A tryptophan on a helix was the most distinctive residue of this site, a broad aromatic surface with a tyrosine and two acidic side chains close by. It belonged to a bacterial glutamine amidotransferase, possibly just one domain of it, and the binder was a 91-residue minibinder. Every structure and ranking described here was computed; nothing was measured at the bench.

Target sequence: MARLTGRTVAFLTSDKGIEEPELTTPWQAVADEGGTPVLVSAQPGTVSAVNNDLDPGGDYPVDRTLDQVSADDFDALVIPGGTVNADTLRTQEGAQALVKAFVGAGKPVAAICHGPWTLIEAGVVDGVTLTSYPSLATDLRNAGAAWVDREVVVAQTGGSTLITSRDPDDLPAFCAAVVDAVAG

Starting binder sequence: SEEEETERAIAELREEAKRLAEEYGLSEEFEVAEELKALMKEPDPAEALMHFSQFINRVAEKYRDSEEAQEFVEVLRELDAEVSRLLRLRR

Modelled complex:
């Protein structure tokens, strides 16, 4: 039922190329449990999603900009994938800082597909067992992580729960782990 | 059935939201919520559900200092969750 009443969850994206089900499905999983999901991005306006990286998806209004938020405003952070989205997001110093702040506060962080690129930039994957879209495996190993091919991995980094998954087929397991971590 | 129970919960929550909106002067917000909910009948309900969820967030922020508005917002959040559940049952 309402396992997340009073919990606020930040969904962090760049402006385009977001893999749509990786945004909307975990968003709705949080909302279904009574939590408040919030879309955070670098600029005001809308962000554009895609399906299978290339097929145009929906457009979504930005709820808060990176310069308006801190880790104190939220109970957890979720980073959807999408290749173009994640490639842009990882370059944003505000996104990197927000990830570091969540980890520093001991708050859960979840990333799916290419979303772990931002975790690399934030410097929070050394010594961590995790997963991702398979094409990131070498990147993550080079950053000091132990990459595994599993639908969901729940691990610890700096006292925070880190949840990772590979692609949209993993969303049921990803969402269950996110809800558990935010409730807990 | 679980679907029928969910449909009844949706009807009850909608009537409660309407009642609170009339009592607290939020009828325009209720009308927007109803328009957004009607779009969920179309082929891609996930986008419409997220827009509905984001609208609720905007009302919550606009009226953050009103306990009455927050009561209305909570009913809308419950409505969002039950509509989401109904759509999953119908897949």
């Amino acid at each position: 039922m309402a396992r997340l009443t009073g919990r606020t969850v930040a969904f962090l994206t760049s402006d385009k190329g977001i893999e749509e089900p990786e945004l909307t499905t975990p968003w709705q999983a949080v909302a279904d449990e009574g939590g408040t999901p919030v879309l955070v991005s670098a600029q005001p306006g809308t962000v554009s999603a895609v399906n299978n990286d290339l097929d145009p998806g929906g457009d979504y209004p930005v709820d808060r900009t990176l310069d308006q938020v801190s880790a104190d405003d939220f109970d957890a952070l979720v980073i959807p994938g999408g290749t173009v989205n994640a490639d842009t997001l990882r370059t944003q110093e505000g996104a990197q800082a927000l990830v570091k702040a969540f980890v520093g506060a001991g708050k859960p962080v979840a990333a799916i597909c290419h979303g772990p690129w931002t975790l690399i930039e934030a410097g929070v994957v050394d010594g961590v067992t995790l997963t991702s879209y398979p094409s990131l495996a070498t990147d993550l190993r080079n950053a000091g992580a132990a990459w595994v091919d599993r639908e969901v991995v729940v691990a610890q980094t700096g006292g925070s729960t880190l949840i990772t998954s590979r692609d949209p087929d993993d969303l049921p397991a990803f969402c269950a782990a996110v809800v558990d971590a935010v409730a807990g | 059935s679980e679907e029928e129970e969910t449909e009844r919960a949706i009807a009850e929550l909608r009537e409660e939201a309407k009642r609170l909106a009339e009592e607290y002067g939020l009828s325009e917000e209720f009308e927007v919520a109803e328009e957004l909910k009607a779009l969920m009948k179309e082929p891609d309900p996930a986008e419409a559900l997220m827009h509905f969820s984001q609208f609720i967030n905007r009302v919550a922020e606009k009226y953050r200092d009103s306990e009455e508005a927050q009561e209305f917002v909570e009913v809308l959040r419950e409505l969002d969750a039950e509509v989401s559940r109904l759509l999953r049952l119908r897949r």

The tryptophan was target Trp27. The binder's third helix supplied most of the contacts around it: Met50 lay against target Leu23, Thr24, Trp27 and Tyr60, while Ser53 packed on Trp27 and hydrogen-bonded to it. Gln54 reached Trp27, Pro61 and Asp63, and His51 and Asn57 hydrogen-bonded to the backbone of target Asp59 and Pro37. On the fourth helix, Asp80 and Ser84 met target Gln28, and Ser84 and Arg88 engaged target Asp32. One contact looked awkward: binder Glu47 packed on Tyr60 but sat near target Glu20, another negative charge. This design was the first incumbent.

The first mutant carried Ala46→Asp, on the third helix, and the substitution was predicted to be tolerated, ranking level with the incumbent, which stayed. Both the small alanine and the charged aspartate only grazed target Thr24. With so little contact at stake, a neutral result was unsurprising.

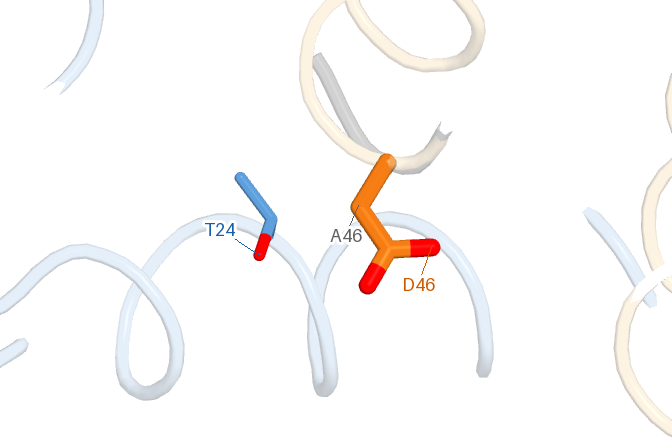
Ala46→Asp beside target Thr24, with the old side chain gray, the new one orange and the target blue. Dashes in these pictures mark polar contacts in a single prediction; some don't hold up in repeat predictions, and the text doesn't count them.

The next mutant was Asn57→Asp, also on the third helix, and it was predicted to be severely damaging; the incumbent stayed. Asn57 had hydrogen-bonded to the backbone of target Pro37. Asp57 lost that bond and made only slight contact with Trp27, Thr36 and Pro37. Glu47 gained a hydrogen bond to the backbone of Asp59, but this did not rescue the ranking. Putting a negative charge in place of a neutral amide probably cost the bond.

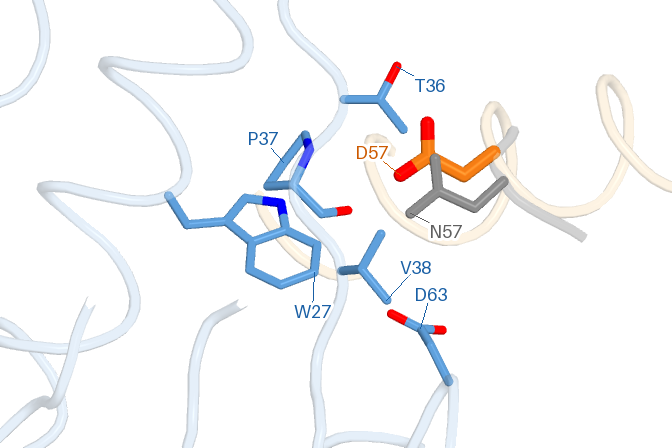
Asn57→Asp near target Trp27, Thr36, Pro37, Val38 and Asp63.

A four-part mutant followed, Asp44→Asn/Met50→Glu/Ser53→Ala/Ser84→Gly, and it ranked far worse than the incumbent, which was kept. Asp44, in a loop, had made no steady contact, but the other three positions had touched Trp27, Gln28 and Asp32, among others. No reliable placement of the mutant on the target emerged, so its new contacts could not be read. A charged glutamate in place of greasy Met50 was a plausible contributor, though the four changes could not be separated.

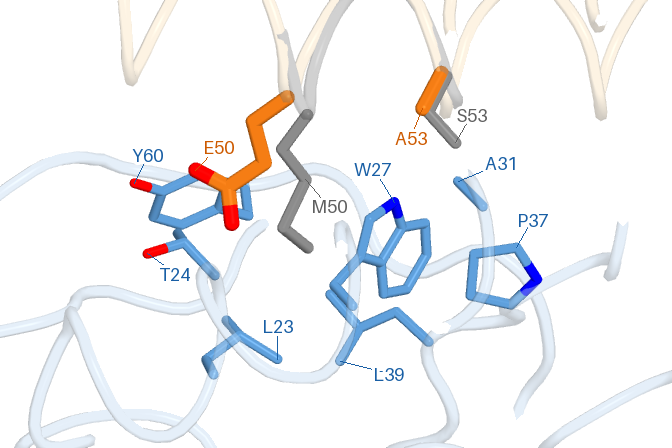
Met50→Glu and Ser53→Ala, laid onto the earlier design's pose, near target Leu23, Thr24, Trp27 and Tyr60.

Asp44→Asn/Glu61→Gln/Arg77→Lys/Ala81→Pro came next, and predicted binding was weaker, by a plain margin rather than a huge one; the incumbent stayed. Gln61, on the third helix, no longer formed the salt bridge that Glu61 had made with target Arg64, as expected when a charge is removed. On the fourth helix, Pro81 still packed on Asp32, and residue 77 moved from a faint touch on Thr36 to one on Gly34. Asn44 brushed Glu20. Which change did the harm was unresolved.

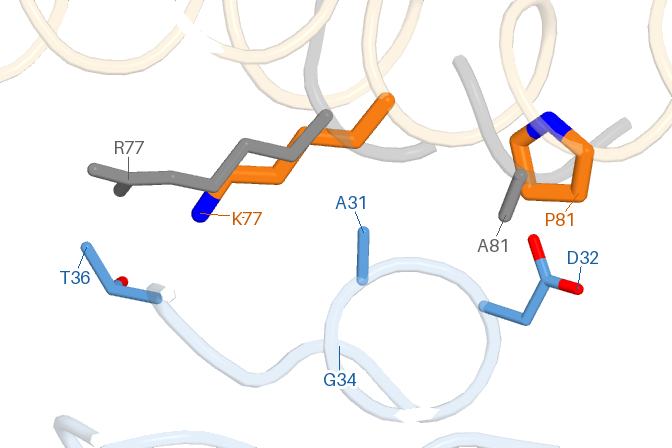
Ala81→Pro and Arg77→Lys near target Ala31, Asp32, Gly34 and Thr36.

The mutant Met50→Tyr/His51→Phe/Ser53→Glu/Arg58→Phe was inferior by the score, and by a wide margin, so the incumbent held. The binder settled elsewhere on the target: Tyr50 packed on Val148, Arg150 and Val153, Glu53 hydrogen-bonded to Thr129, Phe51 grazed Arg150, and Phe58 held nothing steadily. The whole Trp27 contact set was gone. Three bulky aromatics and a new charge may have suited the original surface poorly, but the individual effects were hidden.

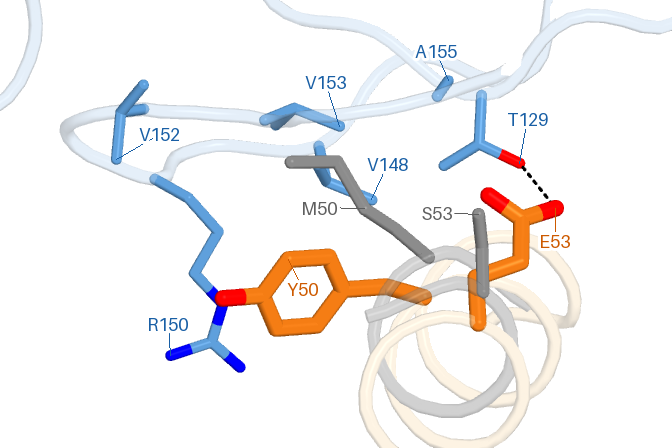
Met50→Tyr and Ser53→Glu, with the old binder laid onto the new pose, near target Thr129, Val148, Arg150 and Val153.

Met50→Phe was then tested alone, and it was predicted to bind far more weakly than the incumbent, which remained. Phe50 kept Leu23, Thr24, Trp27 and Tyr60 and even added Leu39. Yet the binder shifted, and His51 lost both its hydrogen bond to the Asp59 backbone and its packing on Tyr60. The rigid aromatic ring probably fitted less well than the flexible methionine, despite touching more residues.

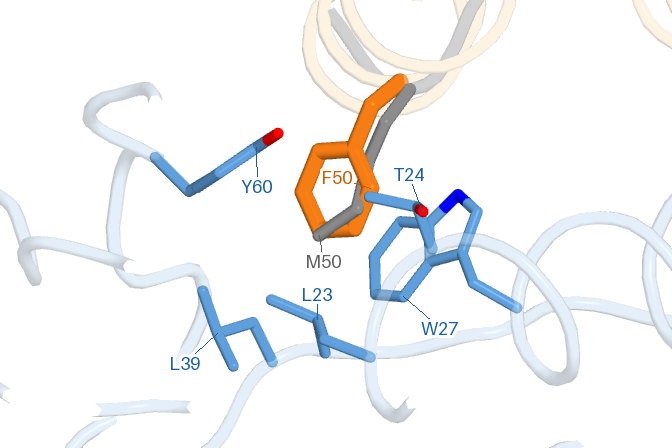
Met50→Phe among target Leu23, Thr24, Trp27, Leu39 and Tyr60.

With Arg77→Gly, on the fourth helix, the mutant ranked about level with the incumbent, which was retained. Arg77 had scarcely met target Thr36, and Gly77 had no steady contact. Elsewhere, Glu47 gained a hydrogen bond to the Asp59 backbone while Ala81 lost its packing on Asp32. Removing a side chain that did little would be expected to cost little.

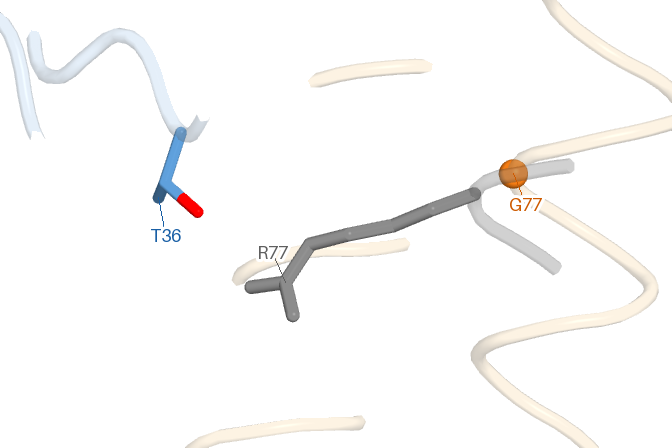
Arg77→Gly near target Thr36.

Another combination, Met50→Glu/His51→Tyr/Glu61→Asp/Arg77→Ser, was predicted to be highly damaging, and the incumbent stayed. Again no dependable pose was obtained, leaving only the old contacts to consider: Met50 on its greasy and aromatic neighbors, His51 on Asp59 and Tyr60, Glu61 on Arg64. Charge at position 50 again seemed a likely problem, but this mutant could not isolate it.

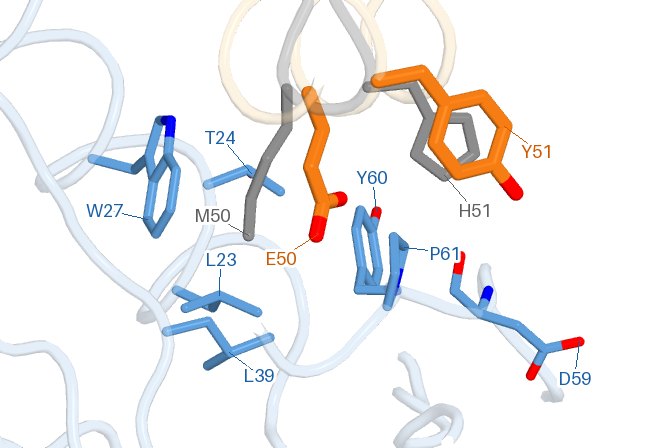
Met50→Glu and His51→Tyr, laid onto the earlier design's pose, near target Trp27, Asp59 and Tyr60.

Ser84→Asn, on the fourth helix, ranked far worse, leaving the incumbent in place. Ser84 had packed on target Gln28 and hydrogen-bonded to Asp32; Asn84 kept the first contact and lost the second. Neighboring Ala81 also came away from Asp32. Both side chains are polar, so the larger size of asparagine was the likelier difficulty.

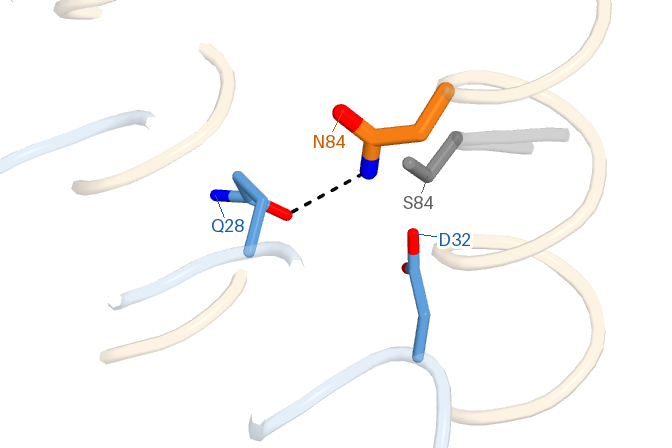
Ser84→Asn near target Gln28 and Asp32.

Glu47→Leu, on the third helix, was strongly disfavored by the predictions, and the incumbent was kept. Leu47 removed the like charge near target Glu20 and still packed on Tyr60. However, His51 lost Tyr60, Gln54 lost its hydrogen bond to Asp63, and Asp80 lost its bond to Gln28; a new bond from Asn57 to Asp63 did not compensate. A bulky greasy side chain may have disturbed its surroundings here.

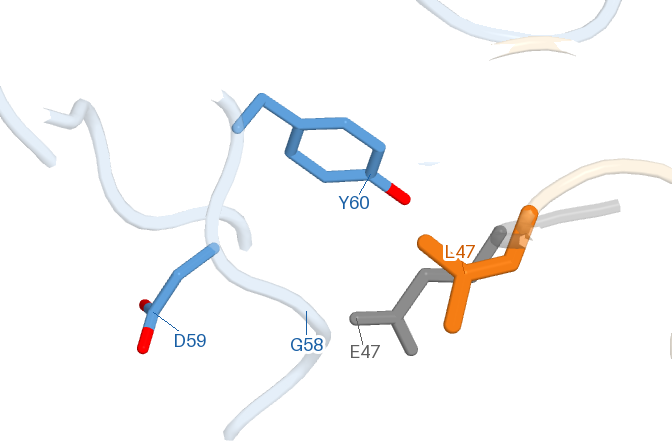
Glu47→Leu near target Gly58, Asp59 and Tyr60.

Asp80→Asn, on the fourth helix, ranked better than the incumbent and replaced it. Both side chains hydrogen-bonded to target Gln28, so the listed contacts did not explain the gain. Losing a negative charge on a face that also met acidic Asp32 may have helped.

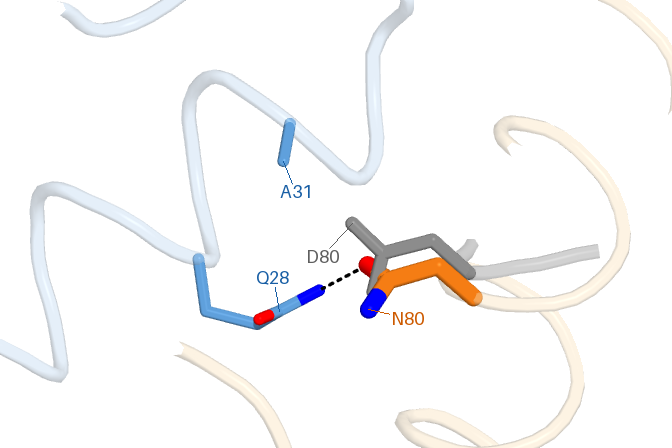
Asp80→Asn near target Gln28 and Ala31.

On this new background, Arg77→Leu was predicted to be tolerated, with no clear change in rank, and the incumbent stayed. Arg77 now hydrogen-bonded to Thr36, whereas Leu77 made no steady contact. The bond was evidently worth little in the prediction, perhaps because it lay at the margin of the interface.

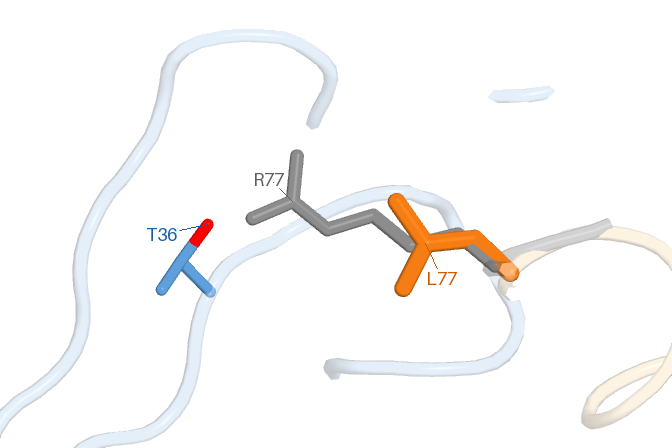
Arg77→Leu near target Thr36.

The mutant Lys37→Leu/Glu47→Ala/Asp65→Gly/Ala81→Arg was predicted to bind more tightly and became the incumbent. Positions 37, on the second helix, and 65, in a loop, had no steady contact before or after. Ala47 kept the packing on Tyr60 without Glu47's charge near Glu20, and Arg81 packed on both Ala31 and Asp32. Better charge matching at 47 and 81 was a reasonable inference, but the gain belonged to the set.

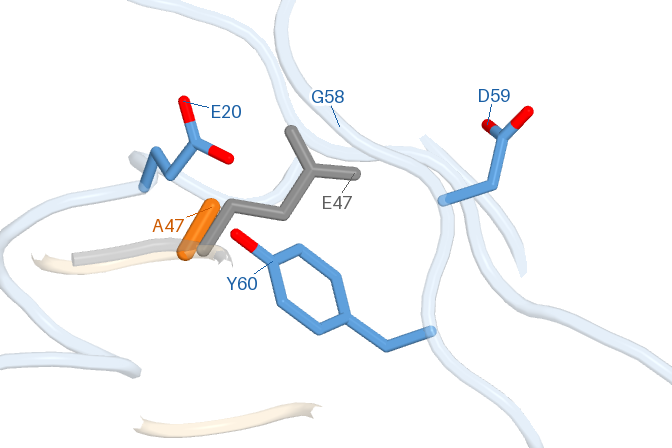
Glu47→Ala near target Glu20, Gly58, Asp59 and Tyr60.

His51→Gln, on the third helix, made no appreciable difference to the ranking, so the incumbent was retained. Gln51 reproduced both contacts, the hydrogen bond to the Asp59 backbone and the packing on Tyr60. One polar side chain had apparently stood in for another.

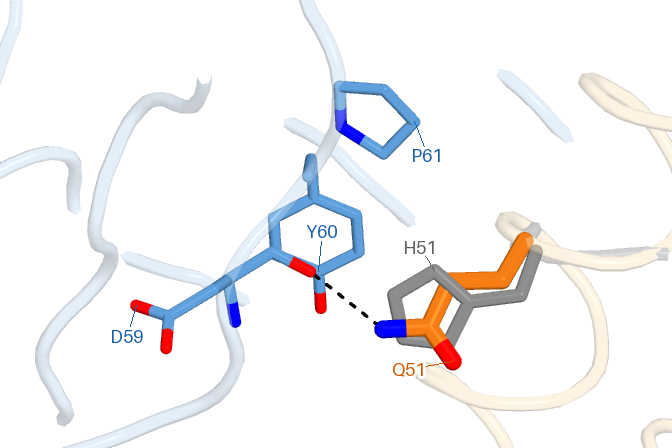
His51→Gln near target Asp59, Tyr60 and Pro61.

Ala46→Leu/Gln54→Ala/Arg77→Met/Arg81→Lys was far inferior to the incumbent by the score and was not carried forward. Its pose could not be trusted either. Gln54 had offered the most to lose, with packing on Trp27 and Pro61 and hydrogen bonds to the Pro61 backbone and Asp63. Small, nonpolar alanine could not replace those bonds, though the other three changes may have shared the blame.

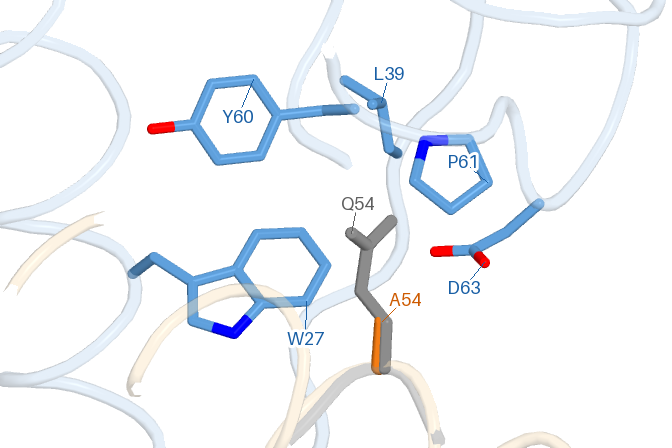
Gln54→Ala, laid onto the earlier design's pose, near target Trp27, Pro61 and Asp63.

His51→Phe, now tried alone, was predicted to be about neutral, and the incumbent stayed. Phe51 gave up the hydrogen bond to the Asp59 backbone but packed on both Tyr60 and Pro61. Aromatic packing may have offset the lost polar contact.

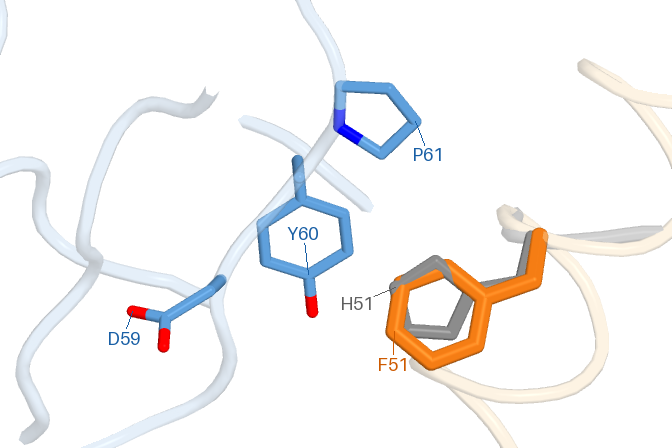
His51→Phe near target Asp59, Tyr60 and Pro61.

Asp44→Asn, in the loop before the third helix, was superior to the incumbent by the score and took its place. Asp44 had sat close to target Glu20, negative beside negative; Asn44 hydrogen-bonded to that same glutamate. Relief of charge repulsion was the simplest inference.

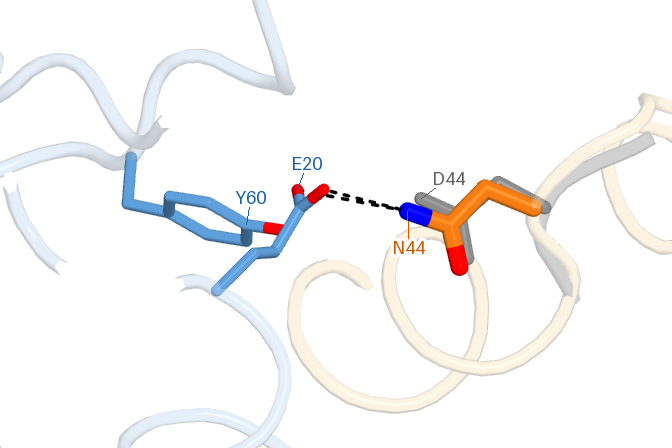
Asp44→Asn near target Glu20 and Tyr60.

That mutant was the best design overall, ranking far better than the start, with a confidently predicted interface. It combined Lys37→Leu, Asp44→Asn, Glu47→Ala, Asp65→Gly, Asp80→Asn and Ala81→Arg.

Final binder sequence: SEEEETERAIAELREEAKRLAEEYGLSEEFEVAEELLALMKEPNPAAALMHFSQFINRVAEKYRGSEEAQEFVEVLRELNREVSRLLRLRR

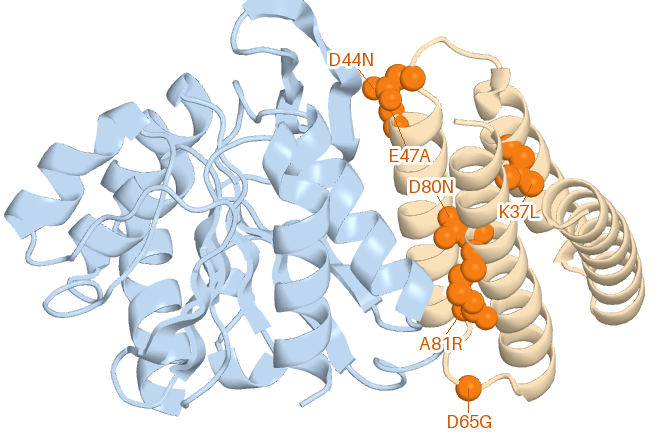
The whole final complex, with the target pale blue, the binder pale orange and the side chains changed from the start as orange spheres.

For this target, the predictions favored a flexible, greasy side chain at binder position 50, against Leu23, Thr24, Trp27 and Tyr60: methionine outranked phenylalanine in isolation, and mutants with tyrosine or glutamate there also fared badly, though in company. They favored asparagine over aspartate at 57, facing the Pro37 backbone, and compact serine over asparagine at 84, beside Gln28 and Asp32. Ser53 and Gln54 were worth keeping for their contacts with Trp27 and its neighbors, although their replacements were tested only in combinations. Position 51 was more forgiving, since histidine, glutamine and phenylalanine all kept contact with Tyr60 and ranked alike.

Around the acidic residues Glu20 and Asp32, the predictions favored fewer negative charges on the binder. Asparagine was preferred at 44 and 80 when each was tested alone; alanine at 47 and arginine at 81 came with a successful set, so their separate value stayed open. Removing charge was not enough by itself, because leucine at 47 ranked far worse. Position 77 tolerated glycine or leucine, which made it a poor place to seek gains. The main things to avoid were added negative charge at 57, extra bulk at 84, and substitutions at 50 that disturbed the packing around Trp27.